# Side-chain recognition between a nanobody and an AMP-binding enzyme

The target was an AMP-binding enzyme from Gammaproteobacteria.

Target sequence: MTPSTTSQWFFTGDLAVVDNDGYIKITDRKKDIIISGGENISSLELENALSGYPGILAVAIVAKPDPYWGEVPHAFIELDQHTLVTEQELDDYICTLVARYKRPKGYTFSTLPRNVNGKIIKEQLRNIV

Starting nanobody, numbered sequentially: QVQLQESGGGLVQAGGSLRLSCAASGTDISIFVMGWYRQAPGKQREWVAGITPSGRTRYADFVKGRFTISRDNAKNTVFLQMNSLKPEDTAVYYCNRLGGTYDNGGFPWGKGTQVTVSS

Here is the predicted structure of the unmutated complex.
């Protein structure tokens, strides 16, 4: 008699695993991690850092496919109505706050999509990057 | 697919004026911060001016009040009014959205429009 496997792995938009004891562990923080050259980069760390720059209304950091690094951070920036800042100014700012490999490799300055609660819809941004 | 078409360049004497236009197709540029760039032979492309979706403008220091960027979102078009032109302004002028210094993450570049300022 061959025992049945008791472990199953499900991959959804919200990653979850089921162990041999039947516990479900939600690991949806995977969407916030960008793997660049084998290094883990927290999109939340970058979002928090960039949000400190005056005149930024919103920031969303997503993974962008890259033929060399696998993924790199891409920054979507919405400026308030009275401010224009450039990617060079933001890159100069963030290089004082995070390690070089964590810096965004590209910037998009635009209005950003929001749901009915006013929250940025990062999934839409992941789909267009 | 996104296309940018610059126009309005030409040959002008120092002190003269030109008005550049950038017509976009394939995307609605009204949501983007748009800019003008220029490239002289043998030099890197450099930012000249920018304009936000709400109309806030900003200029590179070398402009010194001589240029004015504007947009007409209904026409999906950006403009650059260039006054008091100097020989140093001679370059091919391009428009694009702001972004992407490392991998040129902007829109595909257009052909640009040549501005030549004679002394």
């Amino acid at each position: 008699m061959t025992p049945s496997t008791t472990s199953q792995w499900f991959f959804t938009g919200d990653l979850a695993v089921v162990d041999n004891d039947g516990y479900i562990k939600i690991t949806d923080r995977k969407k916030d991690i960008i793997i660049s050259g084998g290094e883990n980069i927290s999109s939340l760390e970058l979002e928090n850092a960039l949000s400190g720059y005056p005149g930024i209304l919103a920031v969303a950091i997503v993974a962008k496919p890259d033929p060399y690094w696998g993924e790199v951070p891409h920054a979507f920036i919405e400026l308030d109505q009275h401010t224009l800042v450039t990617e060079q100014e933001l890159d100069d700012y963030i290089c004082t706050l995070v390690a070089r490999y964590k810096r965004p490799k590209g910037y998009t300055f635009s209005t950003l999509p929001r749901n009915v609660n006013g929250k940025i819809i990062k999934e839409q941004l992941r789909n267009i990057v | 697919q996104v296309q940018l078409q610059e126009s309005g360049g030409g040959l002008v004497q120092a002190g003269g004026s030109l008005r550049l236009s950038c017509a976009a197709s394939g995307t609605d540029i009204s949501i983007f911060v748009m800019g003008w760039y220029r490239q002289a032979p043998g030099k890197q492309r450099e930012w000249v001016a920018g304009i936000t979706p709400s109309g806030r403008t900003r200029y590179a220091d070398f402009v010194k009040g001589r240029f004015t960027i504007s947009r007409d979102n209904a026409k999906n078009t950006v403009f650059l009014q260039m006054n008091s032109l100097k020989p140093e302004d001679t370059a091919v002028y391009y428009c694009n959205r702001l972004g992407g210094t490392y991998d040129n993450g902007g829109f595909p570049w257009g052909k640009g429009t040549q501005v030549t300022v004679s002394s």

Nothing here was measured experimentally; all structures and binding effects are computational predictions.

## 1. F32->I + G99->A

In the binder, F32 of CDR1 rested against target T108 and S110, while G99 of CDR3 grazed target E87, Y107 and F109. If F32->I + G99->A were made, binding would probably be severely compromised.

The design could not be placed reliably on the target. Losing the aromatic face or crowding the glycine site may have been responsible, but the two effects were not separated. The starting sequence remained the template, the best design so far.

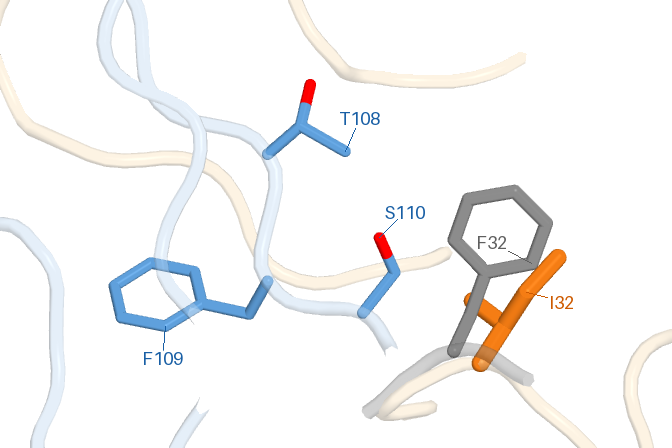
F32->I laid onto the template's pose near target T108, F109 and S110, with the old side chain gray, the new one orange and target residues blue. These views use one predicted model apiece and draw its polar contacts as dashes; the description keeps to bonds found in a majority of the models.

## 2. L98->I

Binder L98, in CDR3, lay against F109 on a target strand. With L98->I, predicted binding suffered greatly.

No dependable arrangement of the complex emerged, and leucine was retained. Isoleucine matches leucine in size but branches next to the backbone, which suggested that shape mattered here as well as hydrophobicity.

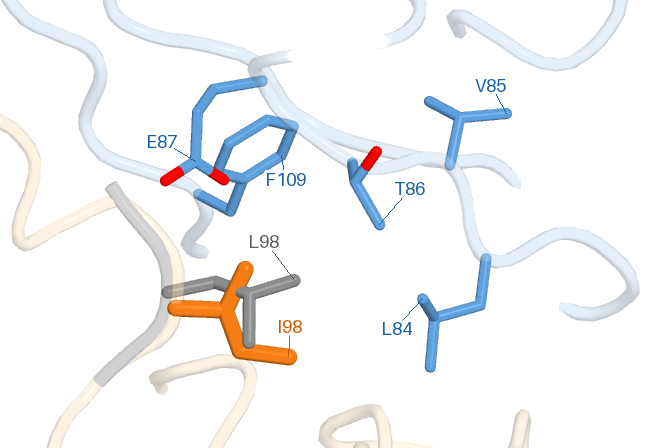
L98->I laid onto the template's pose near target L84, T86 and F109.

## 3. T52->Y

Binder T52, in CDR2, contacted L84 in a target loop. When T52->Y was assessed, the design was predicted to underperform the template by a wide margin.

Its position on the target was uncertain. A rigid aromatic ring may have been too large for the space beside the loop, and the template was unchanged.

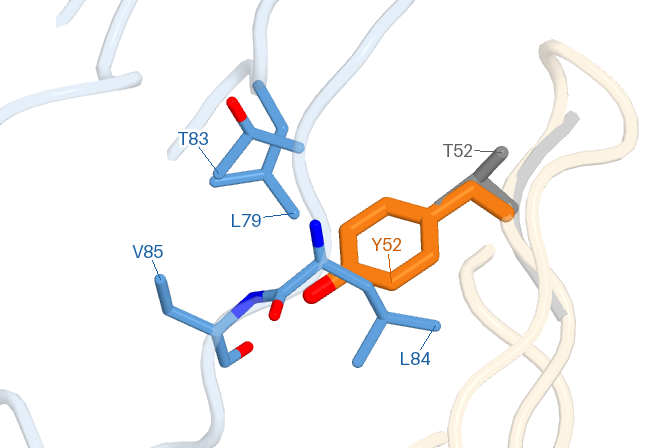
T52->Y laid onto the template's pose near target L79, T83 and L84.

## 4. L98->W

Tryptophan replaced the binder leucine that leaned on target F109. For the L98->W design, computed affinity fell steeply relative to the template.

The model gave no trustworthy contacts, and leucine again stayed. The indole was probably too bulky. Together with the isoleucine result, this implied a site sensitive to both size and branching.

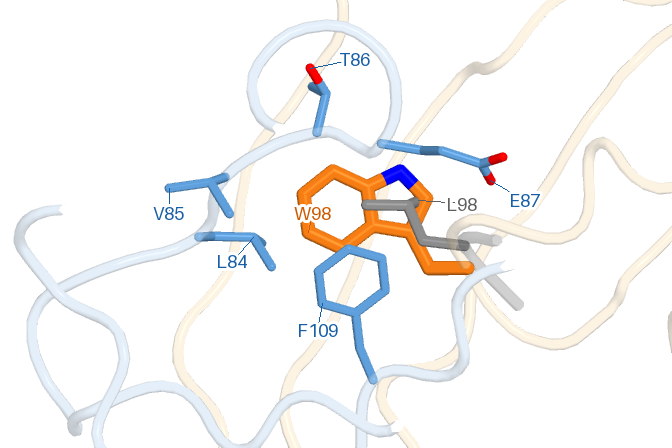
L98->W near target L84, T86 and F109.

## 5. R97->L + G100->L

In the binder's CDR3, R97 brushed target T108, and G100 formed a backbone-to-backbone hydrogen bond with target Y107. In the calculations, R97->L + G100->L behaved as a badly compromised binder.

No binding mode could be assigned with confidence, and neither substitution was kept. Leucine may have distorted the backbone at position 100 or removed a useful polar group at 97.

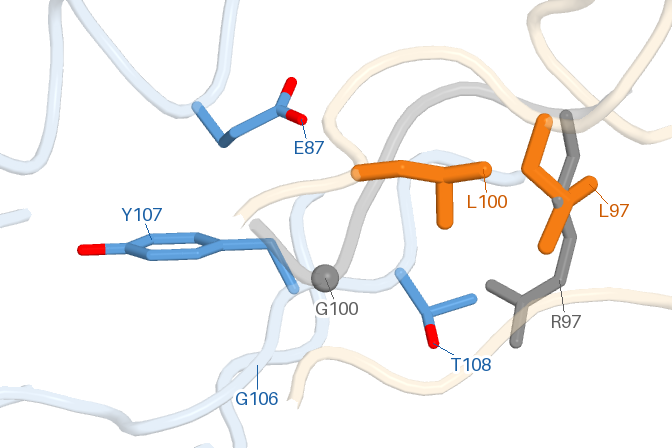
R97->L + G100->L laid onto the template's pose near target E87, Y107 and T108.

## 6. N104->G

Binder N104, in CDR3, had no persistent contact with the target. N104->G appeared to improve predicted binding.

G104 only skimmed target K64, but binder T101 gained a hydrogen bond to E87 on a target helix. The benefit was plausibly indirect, with glycine's backbone freedom letting CDR3 settle differently. This design became the template.

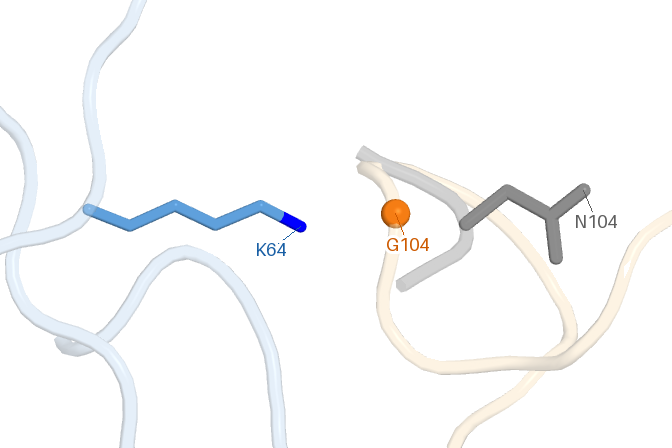
N104->G near target K64, with the previous binder laid onto the new pose.

## 7. T52->L

Leucine replaced the small, polar binder threonine adjoining target L84. If T52->L were made, binding would be expected to improve.

L52 reached target L79 and Q81 as well as L84. Binder S54 gained a hydrogen bond to the backbone of target Q81, and binder L98 now also met target L84. Leucine probably covered more of this partly hydrophobic surface than threonine, without the bulk of tyrosine. It joined G104 in the template.

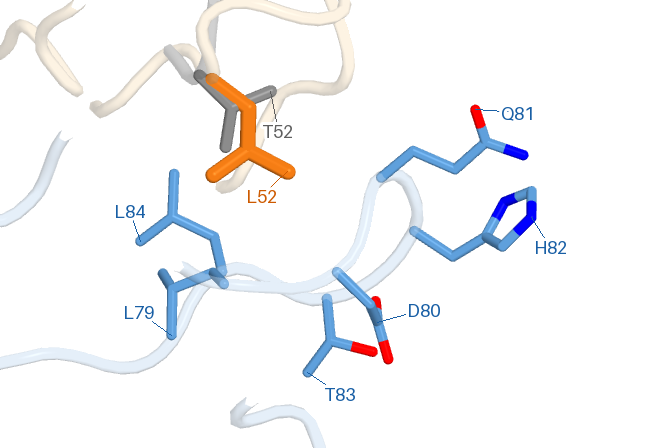
T52->L near target L79, Q81 and L84.

## 8. L52->I + L98->T

Binder L52 sat against target L79, Q81 and L84, and binder L98 against target L84 and F109. With L52->I + L98->T, modelled binding suffered heavily.

The complex had no well-defined geometry, and the template stood. Both new residues branch at the beta carbon, and threonine is also shorter and more polar, so either could have spoiled the hydrophobic fit around target L84.

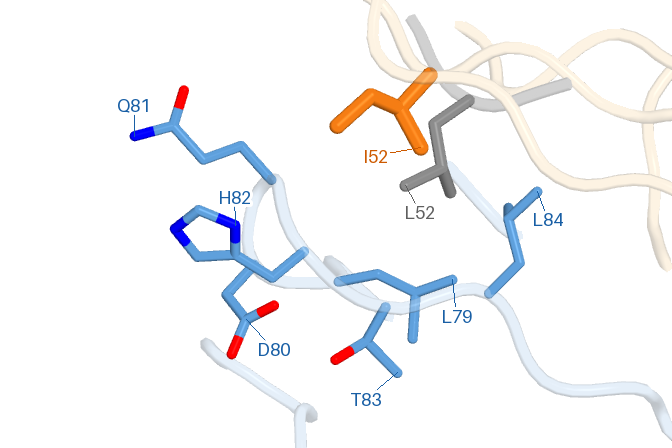
The L52->I substitution of this pair near target L79, Q81 and L84.

## 9. T101->G

Binder T101, in CDR3, was hydrogen-bonded to target E87. On assessment, T101->G was predicted to perform much like the template.

G101 lost that bond and made only glancing contact with target K105. The bond probably contributed little, as is common when water competes for polar groups. The template kept threonine.

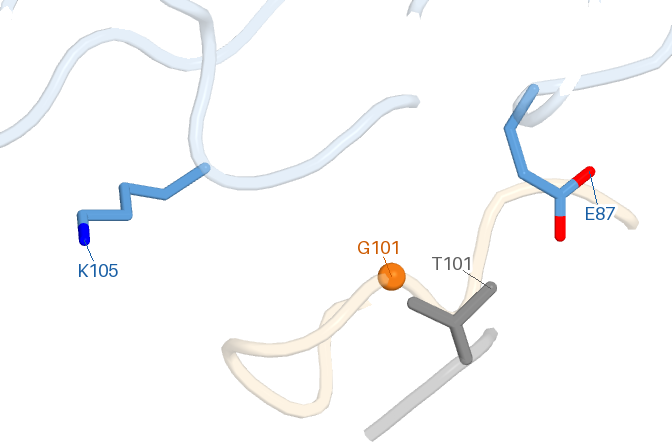
T101->G near target E87 and K105.

## 10. L52->I

Binder L52, which contacted target L79, Q81 and L84, was now changed alone. For L52->I, predicted affinity fell relative to the template.

I52 still met target Q81 and L84 but no longer L79, suggesting that leucine's more distant branch supplied useful reach. The decline was milder than in design 8, which implicated L98->T in that larger loss. L52 was retained.

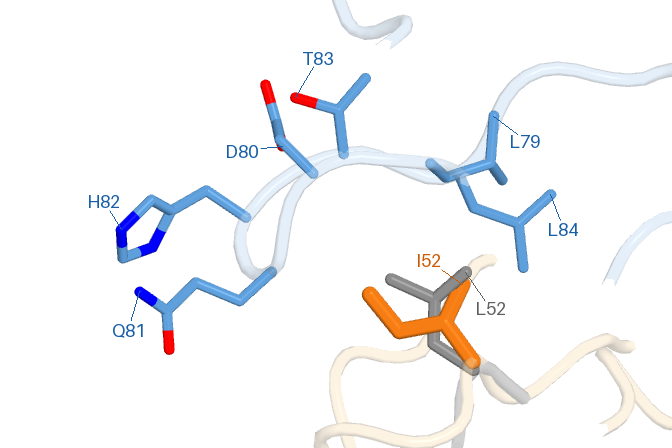
L52->I near target L79, Q81, T83 and L84.

## 11. G99->P

Binder G99 lay in light contact with target E87, Y107 and F109. The G99->P design behaved computationally as a greatly weakened binder.

It could not be positioned convincingly and was set aside. Proline restricts the backbone, removes an amide hydrogen and adds bulk, any of which might have kept CDR3 from lying along the target strand.

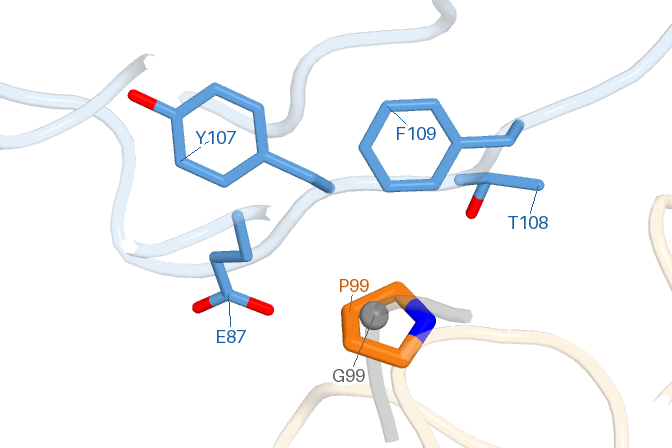
G99->P near target E87, Y107 and F109.

## 12. F32->Y + G100->R

Binder F32 rested on target T108 and S110, while in this template binder G100 only grazed target E87. F32->Y + G100->R appeared to impair predicted binding severely.

Y32 kept the same partners, and R100 merely brushed target E87 and Y107, forming no salt bridge. Elsewhere, binder W47, L52 and L98 lost contact with target T86, Q81 and L84, respectively. Accommodating arginine may have shifted the binder, although the tyrosine hydroxyl could not be excluded as a cause. Neither substitution was carried forward.

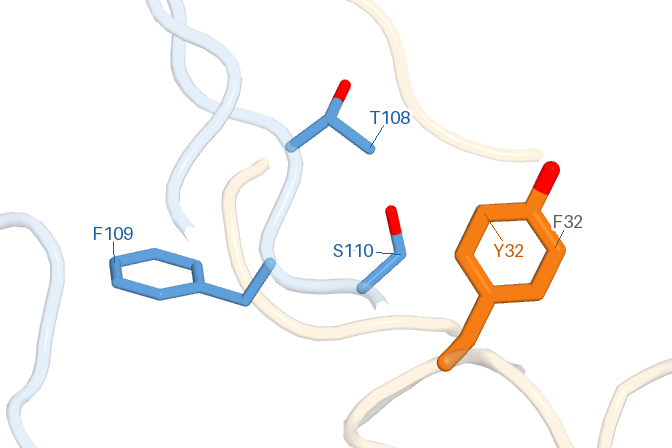
The F32->Y substitution of this pair near target T108, F109 and S110.

## 13. R56->K + L98->M

Binder R56, in CDR2, lay against target H82, and binder L98 against target L84 and F109. If R56->K + L98->M were made, binding would be expected to strengthen.

K56 preserved the contact with target H82. M98 engaged target L84 and T86 and gave up F109, while binder W47 lost its contact with target T86. Flexible, unbranched methionine may have fitted where isoleucine, tryptophan and threonine had not, but its contribution could not be separated from lysine's. Both entered the template.

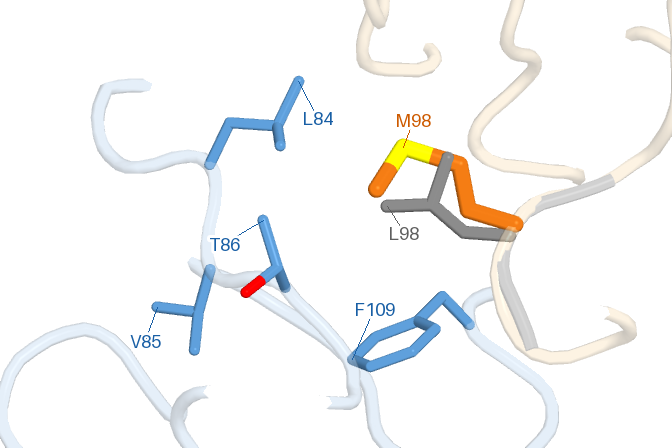
The L98->M substitution of this pair near target L84, T86 and F109.

## 14. L52->M + G99->N

Binder L52 now nestled against target L79, Q81, T83 and L84, and binder G99 skimmed target E87, Y107 and F109. With L52->M + G99->N, computed binding suffered badly.

No reliable complex was obtained, so the template was kept. Earlier losses involving position 99 cast suspicion on asparagine, though methionine might also have fitted the target loop less well than leucine.

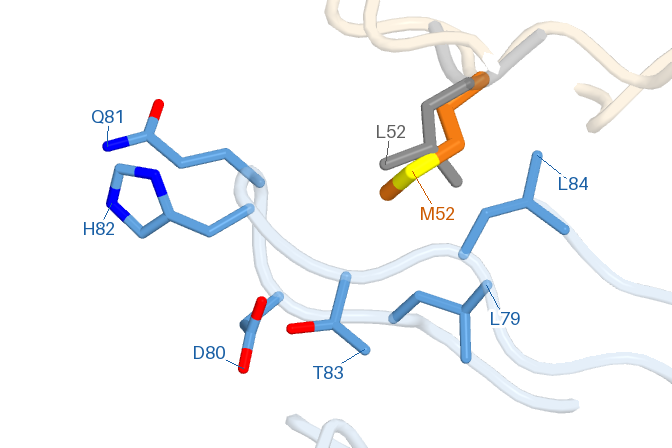
The L52->M substitution of this pair near target L79, Q81, T83 and L84.

## 15. G99->H + Y102->K

In the binder's CDR3, G99 lightly touched target E87, Y107 and F109, and Y102 leaned on target E87. When G99->H + Y102->K was assessed, it was predicted to fall far short of the template.

H99 kept the same faint contacts, K102 formed a salt bridge with target D91, and binder M98 reached target F109. However, binder R97 lost a hydrogen bond to the backbone of target Y107. Disturbed alignment with that strand, or loss of the tyrosine ring, may have outweighed the new contacts. The pair was discarded.

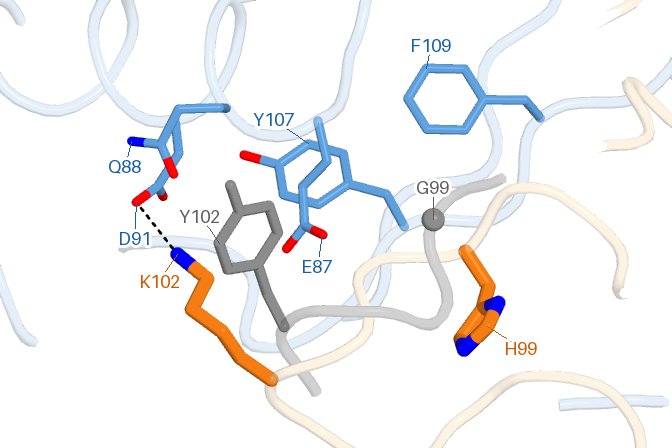
G99->H + Y102->K near target E87, D91, Y107 and F109.

## 16. T101->G

In the current template, binder T101 made only marginal contact with target E87. For T101->G, predicted affinity stayed about level.

G101 had no lasting partner on the target. As in design 9, the threonine side chain seemed dispensable, and the template was unchanged.

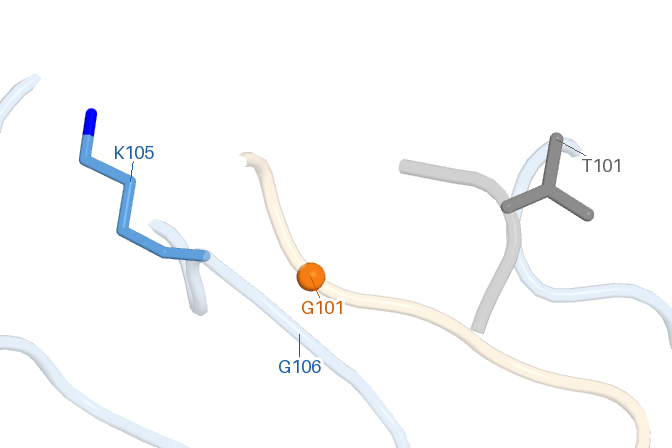
T101->G near target K105 and G106, with the previous binder laid onto the new pose.

## What the predictions favored

Design 13 was the best overall, carrying T52->L + R56->K + L98->M + N104->G. Its interface was modelled with confidence, and it was predicted to bind far better than the starting nanobody.

Final sequence: QVQLQESGGGLVQAGGSLRLSCAASGTDISIFVMGWYRQAPGKQREWVAGILPSGKTRYADFVKGRFTISRDNAKNTVFLQMNSLKPEDTAVYYCNRMGGTYDGGGFPWGKGTQVTVSS

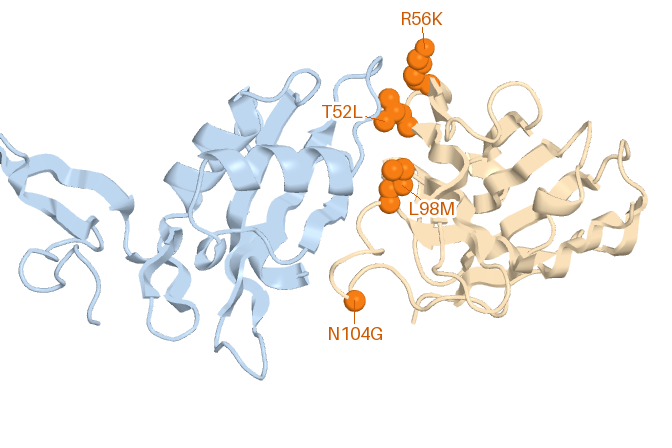
The whole final complex, with the target pale blue, the binder pale orange and the side chains that differ from the start as orange spheres.

The predictions favored a binder that satisfied the target's backbone from Y107 to T111. Binder I31 and V33 paired through their backbones with target T111 and F109, binder R97 hydrogen-bonded to target Y107 and T108, and the ring of binder F32 covered target T108 and S110.

Around target L84, they favored aliphatic side chains of particular shape: binder V33, leucine at 52, and methionine or leucine at 98. Polar residues bordered this patch. Binder S54 bonded to the backbone of target Q81, binder K56 lay against target H82, and binder R58 both bonded to the backbone of target L84 and formed a salt bridge with target E89.

Within the binder, the predictions also favored glycine at 104, tolerated threonine or glycine at 101, and argued against beta-branched or large aromatic residues at 52 and 98. Every replacement of F32, R97, G99, G100 or Y102 accompanied a large predicted loss. Only G99->P was tested alone, but the cautious reading was to preserve all of these, especially the glycines beside the target strand.